User: The target is the flagellar protein FlgN from Cyanophyceae: MARLPAETLRSIFNLQQQLLEQIDEARAVEFVLLEQFGETEETISELDELQSIRERADSYYSRFYVTLRRIYDAQPVASRDMLELLNRSMNEATAALAATTANVREIKSNWNLL

The starting minibinder is: VLEPVLTPERISRFLRMLRRAIRRGGPEAVAEVIAEFVDEVAEDLEFYLELGRIYYGPDYLNQ

Predicted structure:
């Protein structure tokens, strides 16, 4: 059997949930910026930054999807290297969530959206 | 393999940020936009290359 321990799988889905919530938060900030301030050079610049944040979150979300499928396709067991790649991806996603959360908070503060 | 890394949306955002930096930001802003884009692409590409090496073995790139 190549399946992961239930706790590990739950941790990955929790990270994916947080990544989706980050995308939602970034999109909400984009909407409010345009609604309250319109399209200016400054708001357009922030929209590009928020898109970068969404793309990074989407990247880690997609990595988990791909890595999990390869682990569950393996027989008789998942490869050690694939399990190590998964663990590294979990650590990197955690760091990325911290960075993007801080970045979104800074944008909201600069525009008084808190 | 490259499709998940070099999406039309990512390329379009990069070009917008680059053009804005050229117009309004000057050489330091241009360098920063380029460096950020290179880092984004390299990080994602490194993941998919490593995935490919694991899945197809050490000779993946020699085929």
């Amino acid at each position: 059997m190549a399946r992961l321990p239930a706790e590990t799988l739950r941790s990955i889905f929790n990270l994916q949930q947080q990544l989706l919530e980050q995308i939602d938060e970034a999109r909400a900030v984009e909407f409010v910026l345009l609604e309250q301030f319109g399209e200016t050079e400054e708001t357009i610049s922030e929209l590009d930054e928020l898109q970068s944040i969404r793309e990074r979150a989407d990247s880690y979300y997609s990595r988990f999807y791909v890595t999990l499928r390869r682990i569950y396709d393996a027989q008789p067991v998942a490869s050690r290297d694939m399990l190590e790649l998964l663990n590294r991806s979990m650590n990197e996603a955690t760091a990325a969530l911290a960075a993007t959360t801080a970045n979104v908070r800074e944008i909201k503060s600069n525009w008084n959206l808190l | 393999v490259l499709e998940p890394v070099l999406t039309p949306e990512r390329i379009s955002r990069f070009l917008r940020m680059l053009r804005r930096a050229i117009r309004r930001g000057g050489p330091e802003a241009v360098a920063e936009v380029i460096a950020e884009f290179v880092d984004e692409v390299a990080e994602d590409l490194e993941f998919y290359l490593e995935l490919g090496r694991i899945y197809y073995g050490p000779d993946y790139l020699n085929q």

Model: Every structure and binding verdict here is a prediction from a modeled interface, not a measurement.

User: In binder helix 2, Glu50 touches target Leu85, and Ile54 touches target Asp81, Met82 and Leu85. What happens to binding with E50W and I54V?

Model: It is predicted to weaken, so the start remains the running best. Trp50 keeps the Leu85 contact, but Val54 loses it. Reduced packing or the lost charge may be responsible.

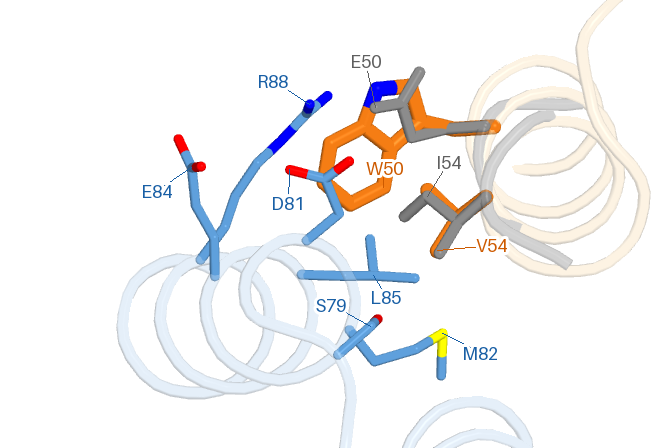
I54V and E50W near target Met82 and Leu85, with old side chains gray, new ones orange and target residues blue. Each close-up shows one of several predicted models, with close polar atoms joined by dashes; some don't hold up in repeat predictions, and the text doesn't count them.

User: Binder Arg24, in helix 1, pairs with target Glu41. What consequence does R24H with I54F have?

Model: Predicted binding becomes weaker. Binder positions 23 and 24 lose their salt bridges to Glu41, and Phe54 retains only target Met82. Either loss could matter.

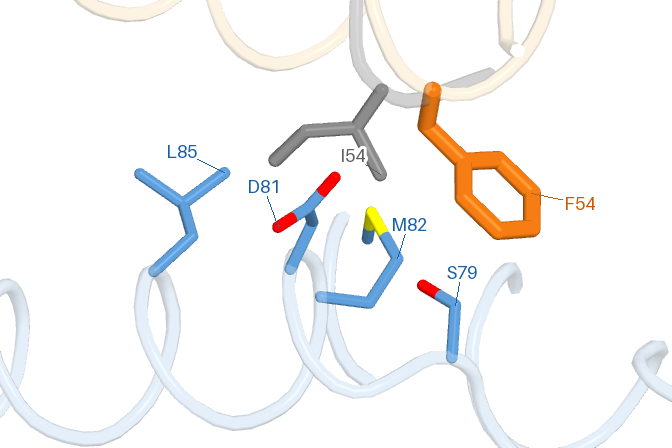
I54F near target Asp81, Met82 and Leu85.

User: Binder loop residue Pro4 has no steady contact, while Met17 rests against target Asp48. Is binding worse or better with P4Y and M17K?

Model: Better, as modeled, making this the running best. Tyr4 lies against target Ser62 and Val66, and Lys17 stays against Asp48. The aromatic ring plausibly extends the interface.

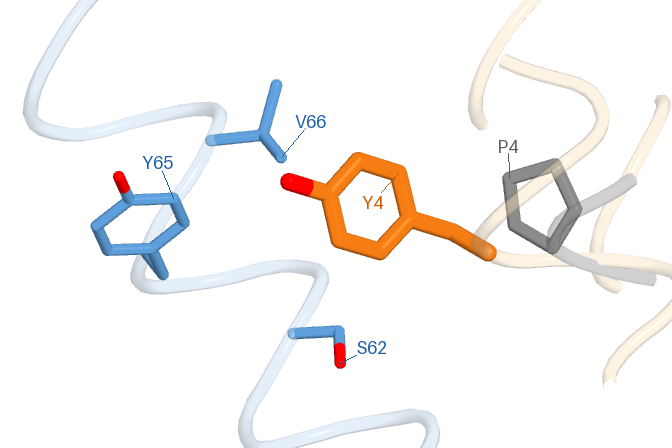
P4Y near target Ser62, Tyr65 and Val66.

User: Binder Phe47 sits against target Arg63 and Leu85. Does F47N with I54V raise, lower or preserve binding?

Model: It sharply lowers predicted binding, and no reliable bound arrangement emerges. Small, polar asparagine probably cannot replace the ring's packing.

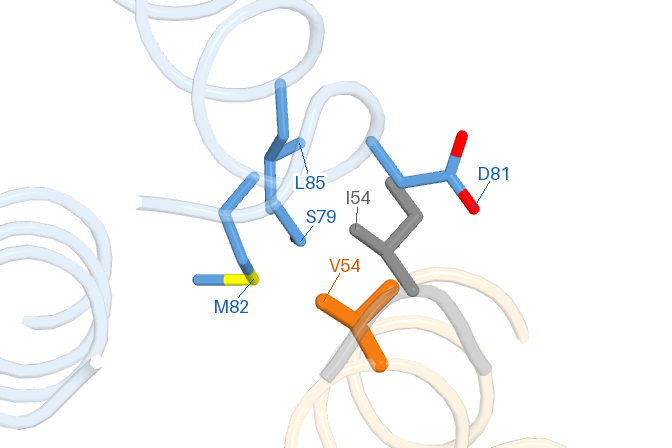
I54V near target Asp81, Met82 and Leu85.

User: Binder Leu51 touches target Val66, Thr67, Met82 and Leu85, while Gly52 has no steady partner. Would L51N with G52D hurt the grip?

Model: No, the modeled grip improves, and this becomes the running best. Asn51 hydrogen-bonds to target Thr67 and Arg70 while still touching Met82 and Leu85, and Asp52 forms a salt bridge with Arg70. Polar partners seem to suit this patch.

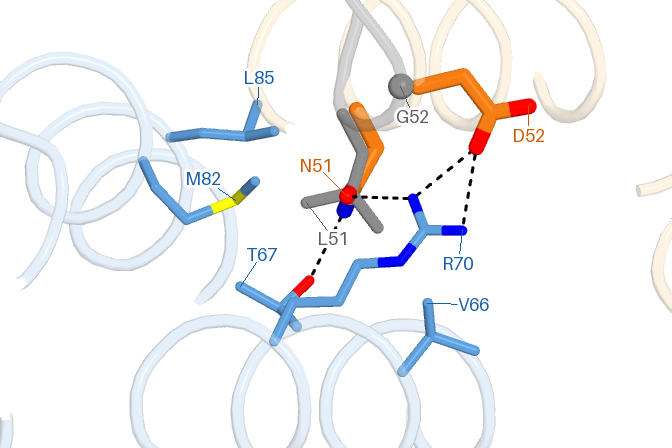
L51N and G52D near target Thr67 and Arg70.

User: Binder Glu9 has a backbone hydrogen bond with target Gln51, and Phe47 still meets target Arg63 and Leu85. What do E9S and F47E do to the complex?

Model: They greatly weaken it in the prediction, leaving its geometry uncertain. Glutamate likely makes a poor substitute for a ring beside nonpolar Leu85.

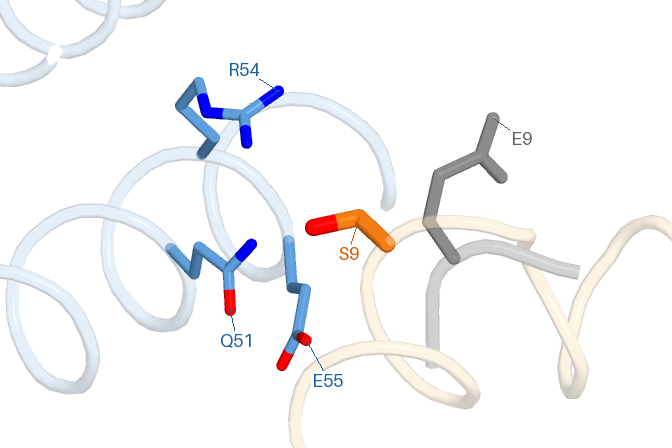
E9S near target Gln51, Arg54 and Glu55.

User: Binder Arg10 grazes target Glu55, and binder Glu40 lies near that same negative charge. What happens with R10G and E40M?

Model: Predicted binding gets weaker. Both new residues only brush the target. Glycine may destabilize helix 1, outweighing any relief from repulsion.

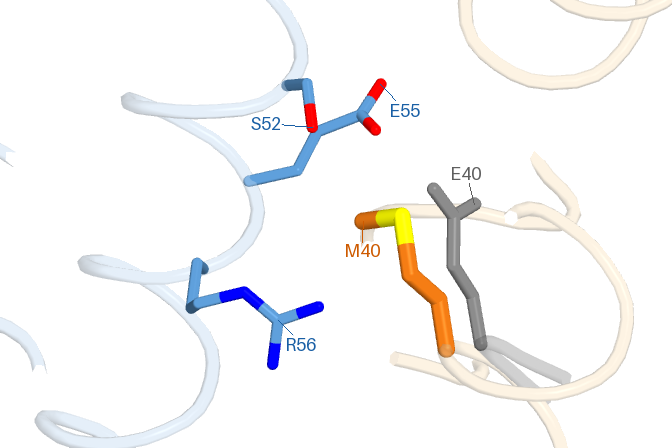
E40M near target Ser52, Glu55 and Arg56.

User: Binder Tyr48 touches target Arg63 and Val66 and hydrogen-bonds to Arg63's backbone, while Ile54 meets target Asp81 and Met82. What follows from Y48F and I54V?

Model: Computed binding is about unchanged, so the running best stays. Phe48 contacts target Ser62, Arg63 and Val66, and Val54 adds target Leu85. Extra packing may offset the lost hydrogen bond.

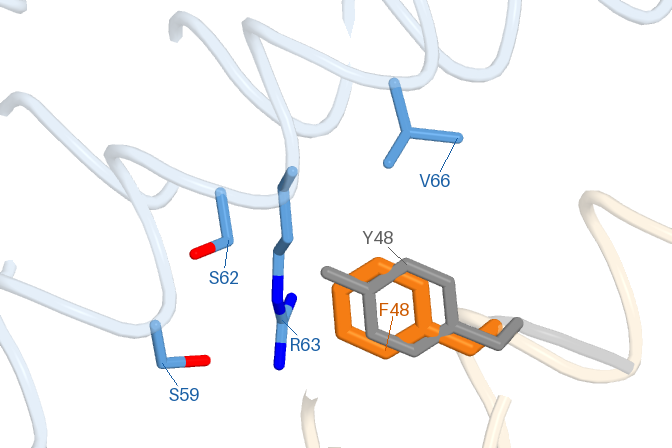
Y48F near target Ser62, Arg63 and Val66.

User: Binder loop residue Leu2 has no lasting contact, and Glu43 pairs with target Arg56. Is binding worse or better with L2S and E43W?

Model: Better, by prediction, giving a new running best. Trp43 lies against target Ser59, Tyr60 and Arg63, with a backbone hydrogen bond to Arg63. Binder Arg13 and Lys17 also gain salt bridges to target Asp48. Ser2 stays unengaged, so tryptophan's broad ring is the likelier contributor.

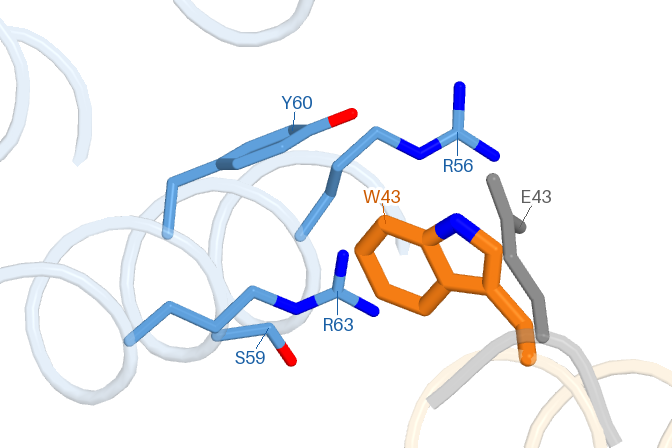
E43W near target Ser59, Tyr60 and Arg63.

User: With that packing in place and binder Asp52 paired with target Arg70, consider W43E and D52G. Do they raise, lower or preserve binding?

Model: They lower it in the model. Both positions keep only glancing contacts, and the bridges to target Asp48 disappear. Undoing these interactions together probably explains the decline.

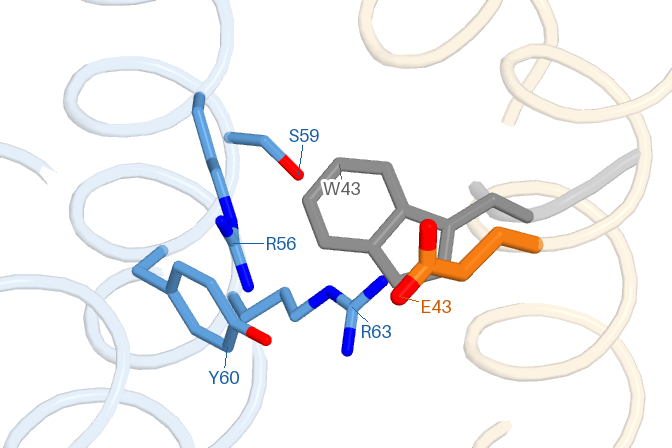
W43E near target Tyr60 and Arg63.

User: Binder Arg16 hydrogen-bonds to target Gln51, and Asp52 still pairs with target Arg70. Would R16E with D52S hurt the grip?

Model: No, it is expected to hold steady, and the running best stays. Glu16 approaches the like charge of target Glu39, while Ser52 hydrogen-bonds to Arg70, perhaps standing in for the salt bridge.

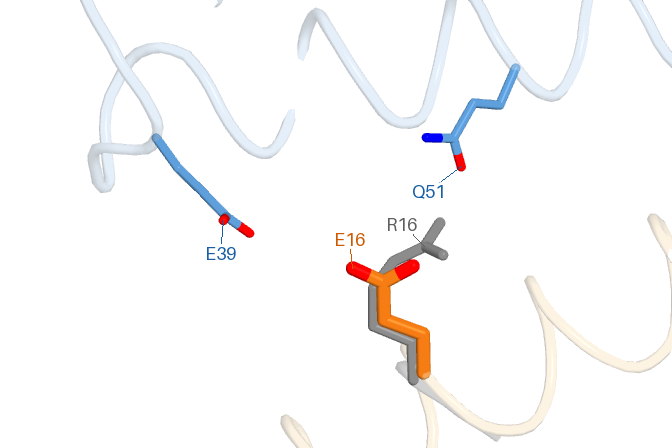
R16E near target Glu39 and Gln51.

User: Binder Asn51 hydrogen-bonds to target Thr67 and Arg70, while Tyr55 touches Arg70 and bonds to target Asp73. What do N51K and Y55E do to the complex?

Model: They weaken the predicted complex. Glu55 pairs with Arg70, but binder Asp52 loses its bridge, and Lys51 merely touches target Val66 and Met82. The new pairing apparently cannot replace the old network.

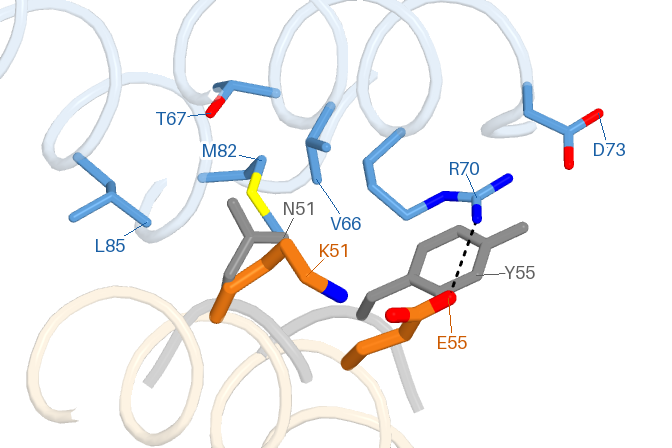
N51K and Y55E near target Thr67, Arg70 and Asp73.

User: Binder Asp44 bonds to target Ser59 and pairs with target Arg63, while Glu50 pairs with target Arg88. What happens with D44G and E50K?

Model: Predicted binding gets much weaker, with no trustworthy placement of the binder. Removing acids that face arginines is a likely cause, and glycine may also loosen the helix.

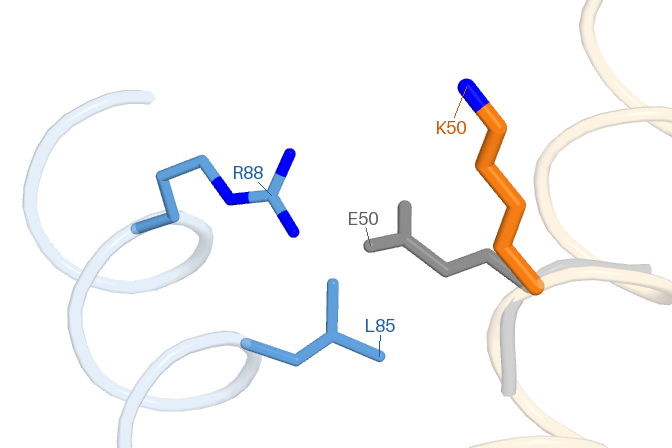
E50K, overlaid on the earlier design's pose, near target Leu85 and Arg88.

User: Binder Tyr48 bonds to target Arg63's backbone, and Asn51 to target Thr67 and Arg70. What consequence do Y48H and N51Q have?

Model: Modeled binding becomes weaker. Gln51 preserves those hydrogen bonds, but His48 only skims Arg63, which suggests lost packing at binder position 48 is the cost.

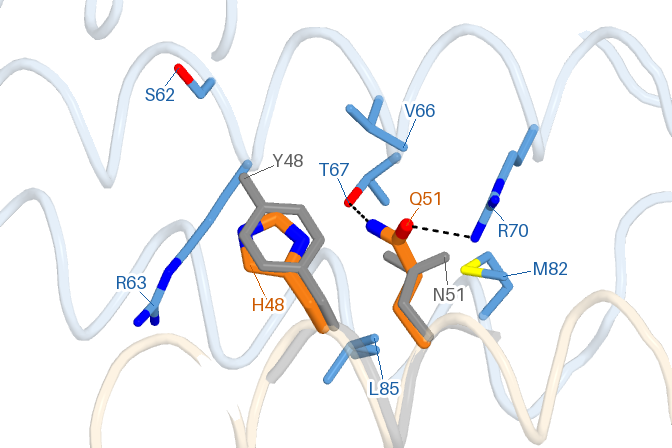
N51Q and Y48H near target Arg63, Val66, Thr67 and Arg70.

User: Binder Arg10 brushes target Glu55 and Ser59, and Asn51 retains its hydrogen bonds. Is binding worse or better with R10M and N51R?

Model: Far worse, as computed, with no dependable structure for this mutant's complex. A long, positive side chain at position 51 may crowd and repel target Arg70.

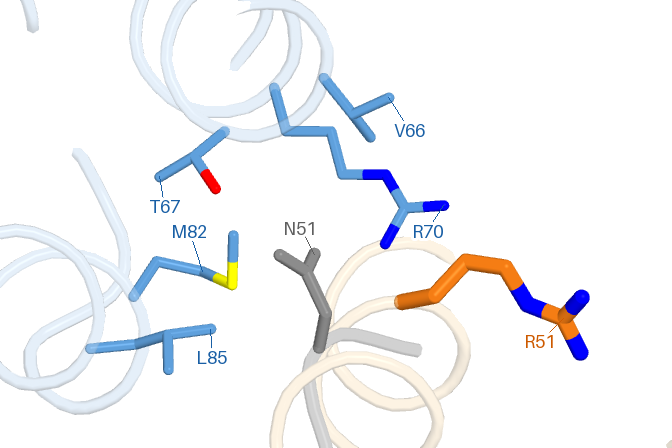
N51R near target Thr67, Arg70 and Met82.

User: Binder Glu9 now pairs with target Arg54, and Tyr55 engages target Arg70 and Asp73. Do E9K and Y55N raise, lower or preserve binding?

Model: They lower predicted binding greatly. Lys9 puts a positive charge beside Arg54, while Asn55 touches target Arg70 and Met82 but lacks the Asp73 bond. Both changes plausibly hurt.

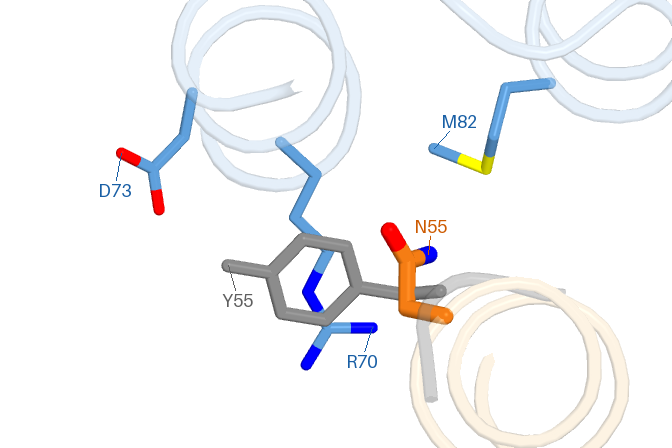
Y55N near target Arg70, Asp73 and Met82.

User: Binder Asp44 and Phe47 both engage target Arg63. Would D44R with F47Y hurt the grip?

Model: Yes, severely, in the prediction. Tyr47 keeps the ring's packing and bonds to target Thr67. Arg44 still bonds to target Ser59 but loses the salt bridge, and binder Tyr4 loses its packing. The charge reversal is the likelier culprit.

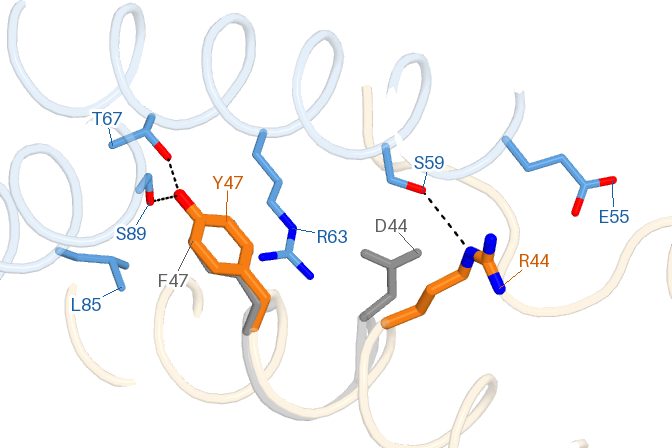
F47Y and D44R near target Ser59, Arg63, Thr67 and Leu85.

User: Binder Arg16 bonds to target Gln51, and Phe47 rests against target Arg63 and Leu85. What do R16K and F47I do to the complex?

Model: They are predicted to weaken it greatly, leaving no credible binding mode. Since lysine keeps the charge, the likelier problem is that branched isoleucine cannot mimic a flat ring.

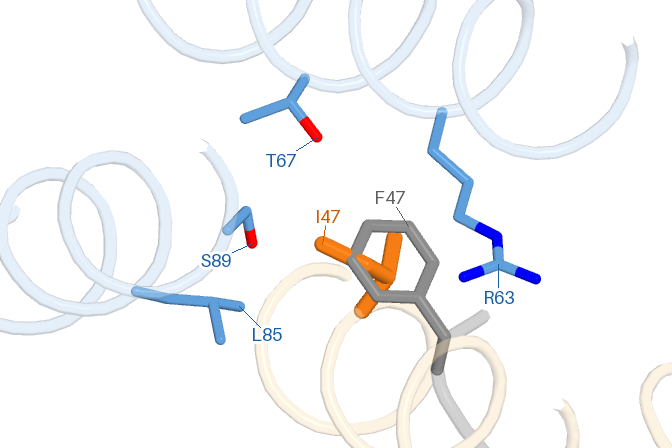
F47I near target Arg63 and Leu85.

User: Binder Arg10 grazes target Glu55 and Ser59, and Glu50 pairs with target Arg88. What happens with R10Y and E50Q?

Model: Computed binding gets much weaker. Tyr10 leans on Glu55, Gln50 scarcely reaches Arg88, and binder Arg13 and Lys17 lose their bridges to target Asp48. Lost charge pairing may explain the drop.

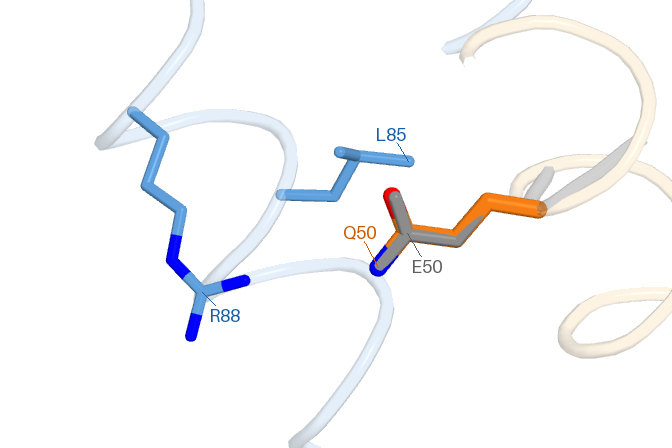
E50Q near target Leu85 and Arg88.

User: Which design is best overall, and what does this target want?

Model: The best carries L2S, P4Y, M17K, E43W, L51N and G52D, and is predicted to bind far better than the start: VSEYVLTPERISRFLRKLRRAIRRGGPEAVAEVIAEFVDEVAWDLEFYLENDRIYYGPDYLNQ

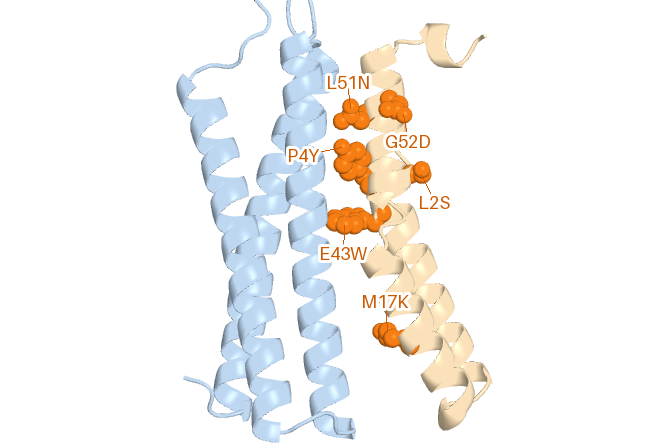
The final complex, with the target pale blue, the binder pale orange and side chains differing from the start as orange spheres.

Because substitutions come in pairs, individual roles are inferred. The predictions favor aromatic rings at binder positions 4, 43, 47 and 48, covering the target from Ser59 to Val66, plus Leu85. They favor acids at binder positions 9, 44 and 50, facing target Arg54, Arg63 and Arg88, and positive residues at 13, 17 and 24, facing target Asp48 and Glu41. Around target Arg70, they favor binder Asn51, Tyr55 and a polar partner at 52, either aspartate or serine.

They disfavor removing the ring at binder position 47, placing lysine or arginine at 51, and neutralizing or reversing the acids at 9, 44 and 50.